# Shaping a nanobody against ribosomal protein uL22

The starting design is a 122-residue nanobody, modelled with all three CDR loops against a largely helical face of bacterial large ribosomal subunit protein uL22.

Target: MEAVAKLRDCPTSPRKMRLVVDLIRGQKVEYALHILKYNPKEASIRLEKLLLSAVANWQAKNEGAAIEESGLIVKEAFVDGGRQLKRLRPAPQGRGHRIRKRSNHVTLVVDSKKDQKES

Starting nanobody: QVQLAESGGGLVQAGGSLRLSCAASGRTGDLVSMGWFRQAPGKERDFVAGIFTVRDYTYYADSVKGRFTITRDNYKNTLYLQMDSLKPEDTAVYYCKGSTFDERRPGLYYVWGQGTLVTVSS

Co-folded model of the target and the binder:
């Protein structure tokens, strides 16, 4: 059974997050963790924690099977930007349009390669 | 190249405790996970406990949860398995496994130790 973990309201920009997410999509979980370790950005730290949460969720759904023998992979990984209302109002005259939107959401799906359908 | 060597096995009474060690040598910085497996006579090898070196995330087979504790000493590159409340069904050869990166190839490969025998008597 696949397992999901989601991170909401991530402060890292969606572009920076997607660069890292693309590196781990489809990889074995162990290798994905290694990739994230070598990428010491805030996005990588958040993804480490999120990926471990997905592994924990998978473990809870599957009777504590041998994770390495099950061949866990990052089956899906994607970043959804929330509605970005970077300015509900146009920049006022001489005033800030500061606020960076932080609405991105990250989803990781972990599944066993060996539990995949035979096809 | 990573090499693993287990030690600490032996004979112990039911209800007793034992601590296994797995010394890692070679390119140990490339280890991404380590773990313990066991194989009882006539049975397939079963997962016991594992650890990802990232944040030392630990996970256990249900049969040992609450009784066994896996730990790692990063400076000594040594994996430990503290086994408490041992039962006769814990009798097996215990193997240390590592998952490591080989810079010559993409992806991971696995290394195994030679095993250490644990016998739990009634």
């Amino acid at each position: 059974m696949e397992a999901v973990a989601k991170l909401r309201d991530c402060p890292t920009s969606p572009r920076k997050m997607r660069l890292v997410v693309d590196l781990i999509r489809g990889q074995k979980v162990e290798y994905a963790l290694h990739i994230l370790k070598y990428n010491p950005k805030e996005a990588s730290i958040r993804l480490e924690k999120l990926l471990l949460s997905a592994v924990a969720n998978w473990q809870a759904k599957n009777e504590g099977a041998a994770i390495e023998e099950s061949g866990l992979i990052v089956k899906e990984a994607f970043v959804d930007g929330g509605r970005q209302l970077k300015r509900l109002r146009p920049a006022p005259q001489g005033r800030g349009h500061r606020i960076r939107k932080r609405s991105n959401h990250v989803t990781l799906v972990v599944d066993s390669k060996k539990d995949q359908k035979e096809s | 190249q990573v090499q693993l060597a287990e030690s600490g096995g032996g004979l112990v009474q039911a209800g007793g405790s034992l601590r296994l060690s797995c010394a890692a040598s070679g390119r140990t910085g490339d280890l991404v996970s380590m773990g313990w497996f066991r194989q009882a006579p006539g049975k397939e090898r079963d997962f016991v406990a594992g650890i990802f070196t990232v944040r030392d995330y630990t996970y256990y087979a249900d049969s040992v949860k609450g009784r066994f504790t896996i730990t790692r000493d990063n400076y000594k590159n040594t994996l430990y398995l503290q086994m408490d409340s041992l039962k006769p069904e814990d009798t097996a050869v215990y193997y240390c496994k590592g998952s490591t990166f080989d810079e010559r190839r993409p992806g991971l490969y696995y290394v195994w130790g030679q095993g250490t025998l644990v016998t739990v008597s009634s």

Numbering is sequential along each chain. CDR1 and CDR3 gather around target Glu30, Tyr31 and His34, while CDR2 covers target Leu33, Leu52 and Val55. Structures and binding outcomes alike are computed, not measured. Each mutant is compared with the template, the best design so far, and all mutations are in the binder.

## The three binding loops

If the binder carried Arg55Lys+Tyr110Asn, would its binding get stronger? No, it is predicted to weaken sharply. In the template, Arg55 forms a salt bridge with target Glu48, and Tyr110 hydrogen-bonds to target Lys28. Lysine preserves the charge, yet the mutant has no reliable pose, and neither mutation can be singled out.

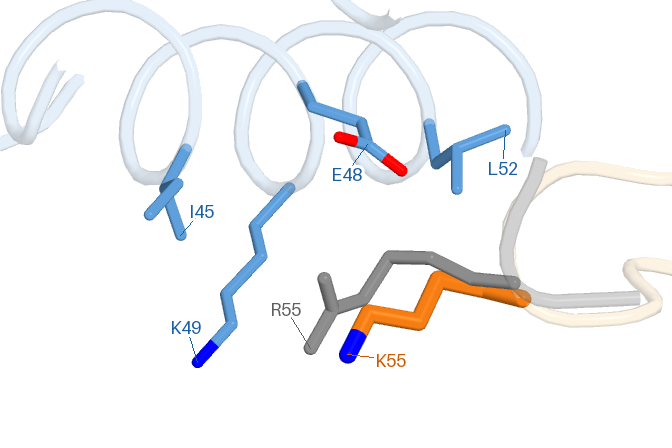
Arg55Lys near target Ile45, Glu48, Lys49 and Leu52, with the old side chain gray, the new one orange and target residues blue. In every panel, a dashed line is a polar contact in that particular model; the text counts only contacts that most of the models share.

Does the Met34His+Ser99His mutant hold onto the target as well as before? No, its predicted hold is far poorer. Binder Met34 has no steady target contact, while Ser99 hydrogen-bonds to target Glu30. Histidine might crowd that bond or disturb the nanobody's own packing, but the modelled complex is too uncertain to tell.

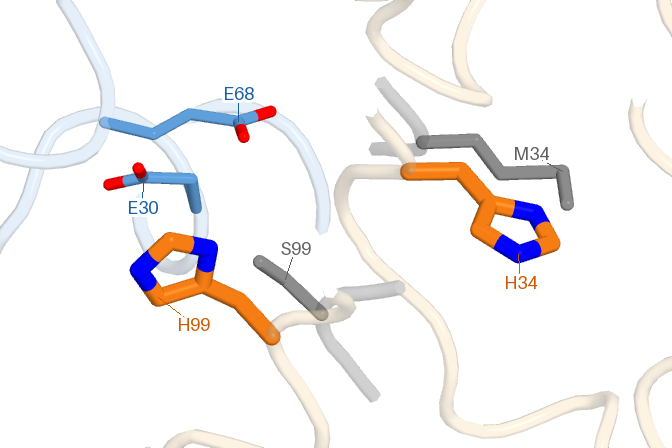
Ser99His and Met34His with target Glu30 and Glu68.

What is Gly29Asn+Phe52Thr+Tyr59Met likely to do to binding? The prediction is a steep decline, with no dependable placement. Gly29 only grazes the target, but Phe52 lies against target Glu30, Leu33, Leu52 and Val55, and Tyr59 meets target Ile67 and Glu68. Removing both rings plausibly strips away too much packing.

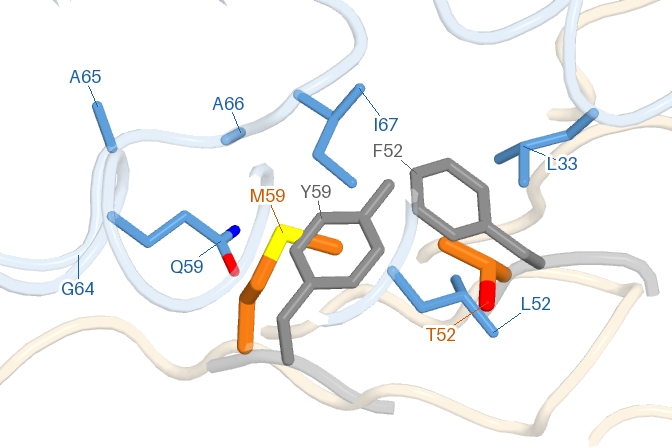
Phe52Thr and Tyr59Met with target Leu33, Leu52, Gln59 and Ile67.

Would Ser33Arg strengthen binding? No, it is predicted to weaken it. Arginine replaces a hydrogen bond to target Glu30 with salt bridges to Glu30 and Glu68. Elsewhere, binder Gly29 and Phe52 gain contacts, while Val54 leaves target Lys37. The charges look well matched, so the contacts do not readily explain the decline.

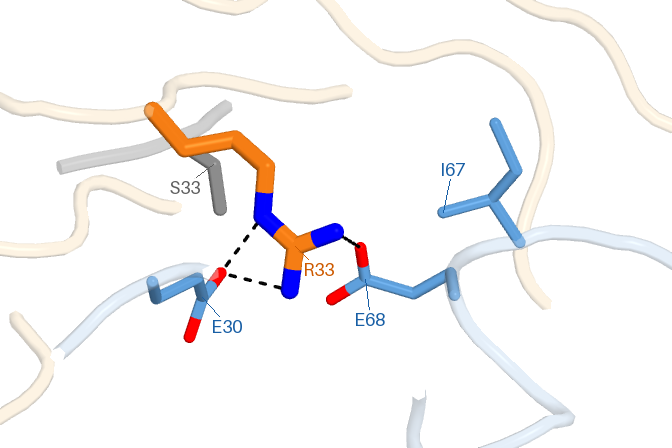
Ser33Arg with target Glu30, Ile67 and Glu68.

Does the Val54Ile mutant hold on as well as the template? No, less well in the model. Valine touches target Leu33, Lys37 and Glu48, and isoleucine keeps only the last two. Losing the hydrophobic contact with Leu33 may be the cost in this template.

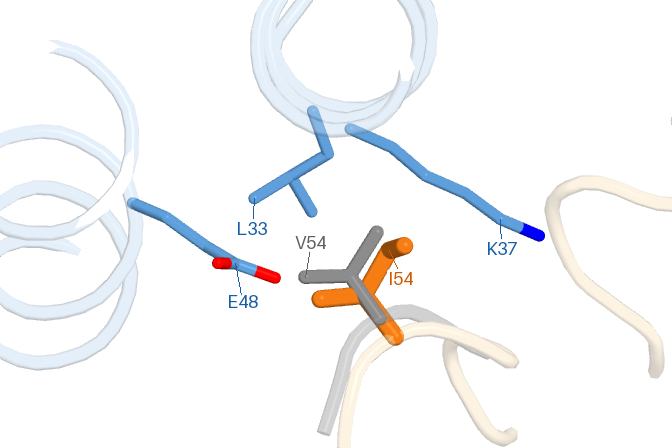
Val54Ile with target Leu33, Lys37 and Glu48.

## CDR3 and the tip of CDR2

What is Tyr110Ser likely to do? It is expected to diminish binding. Tyrosine reaches target Lys28 with a hydrogen bond, whereas the much shorter serine finds no steady partner here.

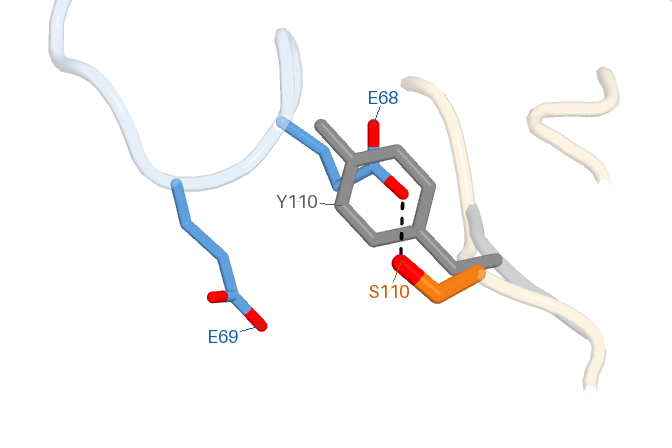
Tyr110Ser with target Glu68 and Glu69, the old binder laid onto the new pose.

If the binder carried Phe101Trp+Leu108Tyr, would it bind more strongly? No, the model has it binding more weakly. Tryptophan meets target Tyr31 and His34, just as phenylalanine does. Tyr108 keeps target Tyr31, adds Lys28 and hydrogen-bonds to Glu30, which leucine simply rests against. These contacts offer no clear reason for the loss.

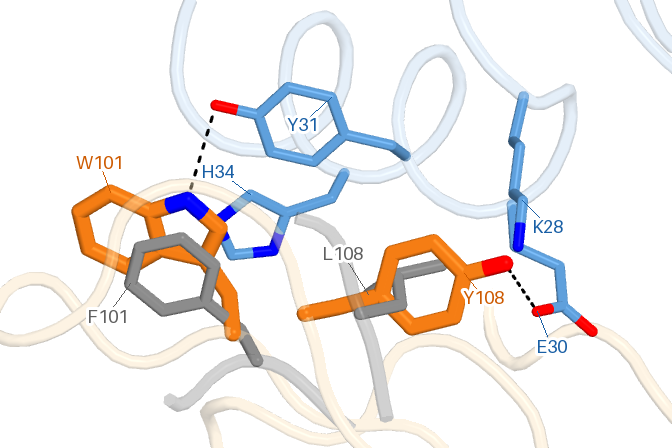
Leu108Tyr and Phe101Trp with target Lys28, Glu30, Tyr31 and His34.

Does Val54Trp+Arg55Tyr preserve the hold? No, it is predicted to loosen it. Trp54 trades target Leu33 and Glu48 for His34, and Tyr55 meets target Glu48 with a hydrogen bond in place of a salt bridge. Binder Val32 loses target His34 and Tyr57 loses target Leu52, suggesting that the two rings displace their neighbours.

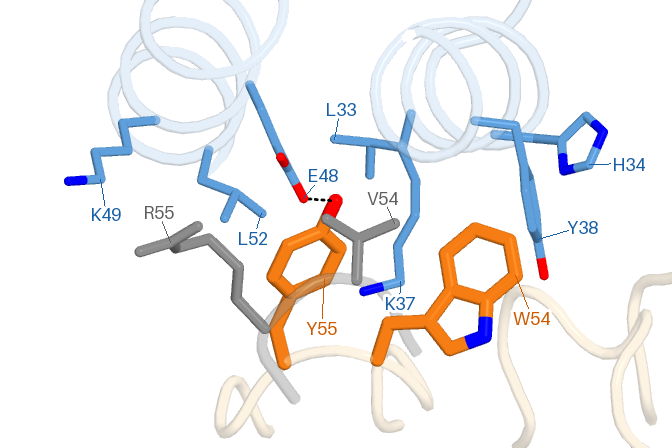
Arg55Tyr and Val54Trp with target Leu33, His34, Lys37, Glu48 and Leu52.

What would Arg55Asp+Ser99Leu do to binding? It is predicted to diminish it greatly, leaving no trustworthy pose. Aspartate would put a negative charge near target Glu48, and leucine cannot make serine's hydrogen bond to target Glu30. Either could contribute.

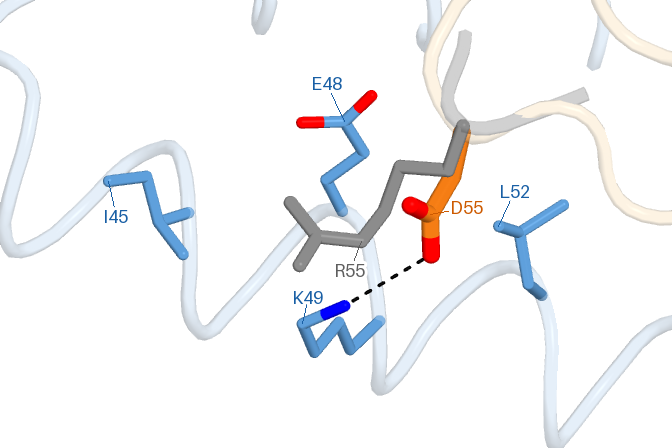
Arg55Asp with target Ile45, Glu48, Lys49 and Leu52.

## Where CDR1 and CDR3 meet the target

Would Ser33Arg+Tyr110Ser make binding stronger? Yes, it is predicted to, although each mutation alone does the opposite. Arg33 now forms salt bridges with target Glu30, Glu68 and Glu118. Ser110 gives up target Lys28, hydrogen-bonds to Glu118 and pairs its backbone with that of Ser119. Binder Lys97 and Ser99 also engage Glu118.

Perhaps removing the tyrosine makes room for the target's C-terminal tail while arginine attracts it. This mutant becomes the template.

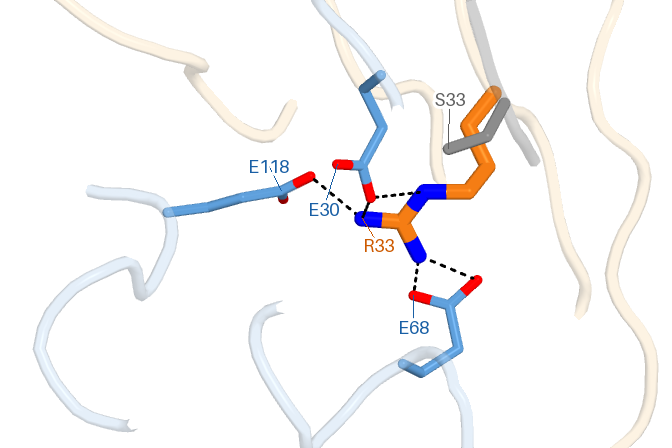
Ser33Arg with target Glu30, Glu68 and Glu118.

Does the Val32Leu+Tyr57Phe+Tyr109Ile mutant hold on as well as this new template? No, its computed hold is weaker. Leu32 keeps target Glu30 and His34, and Phe57 swaps a hydrogen bond to target Gln59 for packing against Val55. Ile109 loses tyrosine's contact with target Ser119, and binder Arg33, Lys97 and Ser99 all release Glu118. Losing the tail probably matters most.

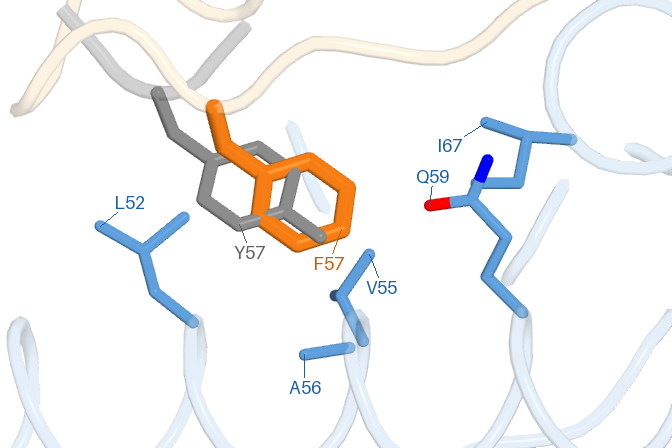
Tyr57Phe with target Leu52, Val55, Ala56 and Gln59.

## The helical face and its edges

What is Val54Trp+Tyr57Lys likely to do? It is expected to cut binding severely, and no credible complex emerges. Tryptophan brings bulk to valine's place by target Leu33 and Lys37, while lysine puts a charge where tyrosine covers target Leu52 and Ala56. Both could be poor fits.

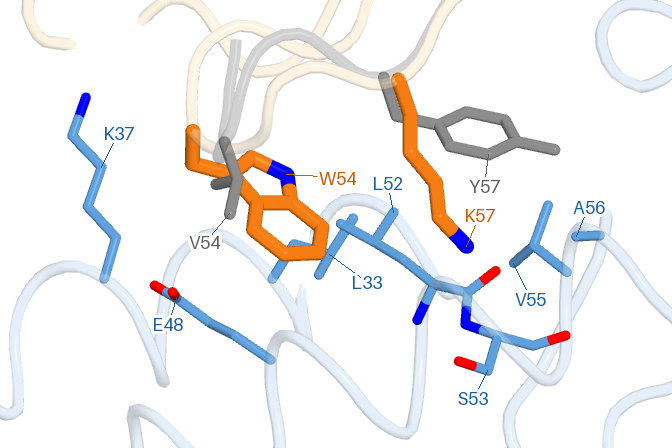
Val54Trp and Tyr57Lys with target Leu33, Lys37, Leu52 and Ala56, the mutant laid onto the earlier design's pose.

If the binder carried Val32Leu+Val54Ile+Tyr57Phe, would binding get stronger? Yes, according to the prediction. Leu32 adds target Tyr31, Ile54 this time retains target Leu33, and Phe57 again exchanges its Gln59 hydrogen bond for target Val55, which binder Phe52 also picks up. Fuller hydrophobic packing is a plausible cause, though no single mutation can take the credit. All three enter the template.

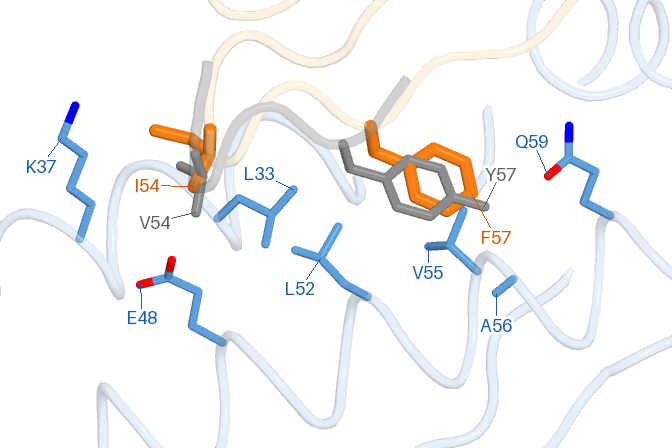
Tyr57Phe and Val54Ile with target Leu33, Lys37, Leu52, Val55 and Gln59.

Does the Tyr109Ile mutant hold on as well as before? No, it is predicted to hold far less well. Tyr109 only brushes target Glu118 and Ser119, and isoleucine has no steady contact. Yet binder Arg33 and Lys97 both lose their salt bridges to Glu118, and Leu32 loses target Tyr31. As these bridges also vanish in the earlier mutant containing Ile109, the tyrosine may help position the tail.

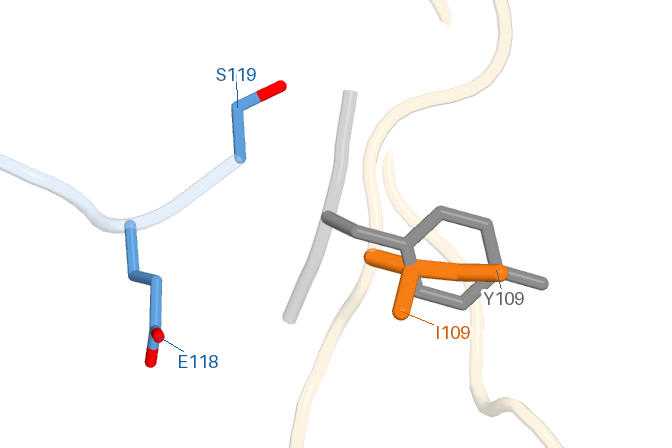
Tyr109Ile with target Glu118 and Ser119.

What is Arg33Ser+Ser99Leu+Ser110Asn likely to do? A large drop in binding is predicted, and the pose becomes uncertain. All three template residues engage target Glu118, with Arg33 also bridging to Glu30 and Glu68. Removing that charge and altering both serines probably dismantles the polar network.

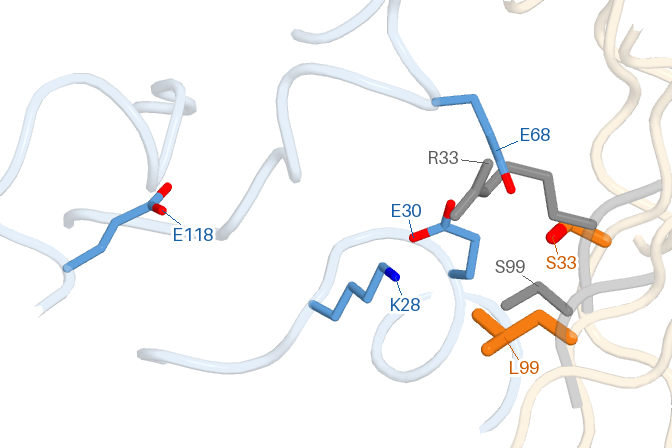
Arg33Ser and Ser99Leu with target Lys28, Glu30, Glu68 and Glu118.

Would Arg55Gly strengthen binding? Yes, it is predicted to. Arginine forms a salt bridge with target Glu48 but also sits near the positive Lys49, whereas glycine merely skims target Leu52. Binder Ile54 gains target His34 and Tyr59 gains target Gly64, while Phe57 loses target Leu52.

Glycine may relieve repulsion and let the loop settle, making the salt bridge dispensable. The earlier substitutions here all came with a second mutation, so they cannot test this idea. Gly55 is kept.

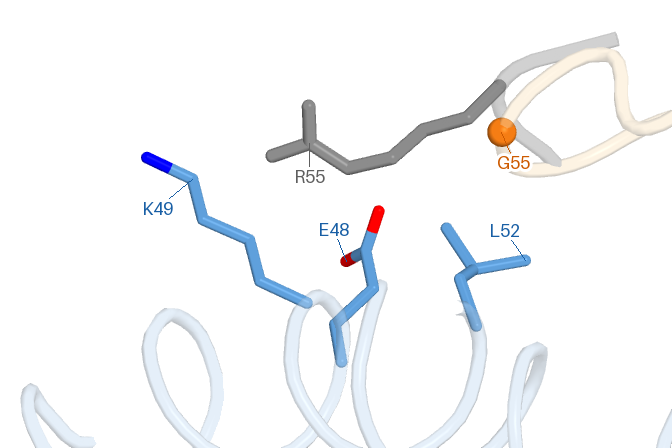
Arg55Gly with target Glu48, Lys49 and Leu52.

## What uL22 wants from a binder

The best design carries Val32Leu+Ser33Arg+Val54Ile+Arg55Gly+Tyr57Phe+Tyr110Ser. Its interface is modelled with confidence, and its predicted binding is far better than that of the starting nanobody.

Final nanobody: QVQLAESGGGLVQAGGSLRLSCAASGRTGDLLRMGWFRQAPGKERDFVAGIFTIGDFTYYADSVKGRFTITRDNYKNTLYLQMDSLKPEDTAVYYCKGSTFDERRPGLYSVWGQGTLVTVSS

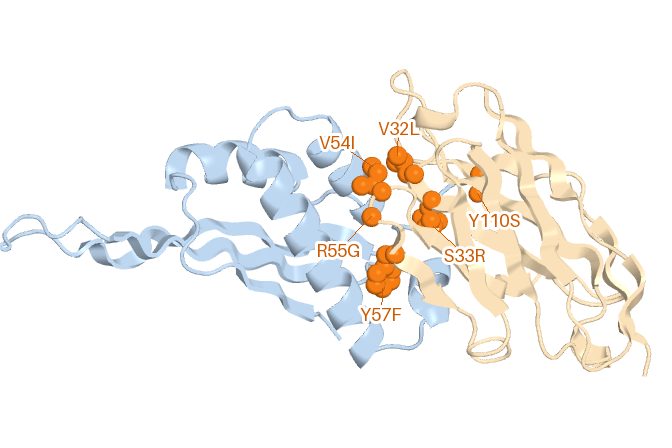
The whole final complex, with the target pale blue, the binder pale orange and side chains that differ from the start as orange spheres.

The predictions favor positive and small polar side chains facing target Glu30, Glu68 and Glu118. Binder Arg33 and Lys97 supply the charge, Ser99 and Ser110 hydrogen-bond to Glu118, and Tyr109 appears to support the arrangement. Arg33 and Ser110 pay off as a pair.

Along the helices, the favored design is hydrophobic. Binder Leu32 and Phe101 cover target Tyr31 and His34, while Phe52, Ile54 and Phe57 spread over target Leu33, Val55 and Ala56. Binder Tyr59 adds a ring against target Ile67 and a hydrogen bond to Glu68. At binder position 55, glycine is preferred to arginine.

The predictions argue most directly against isoleucine at binder position 109. They also disfavor, though only in combinations, tryptophan at 54, lysine at 57, larger residues at 99 and loss of the rings at 52 and 59.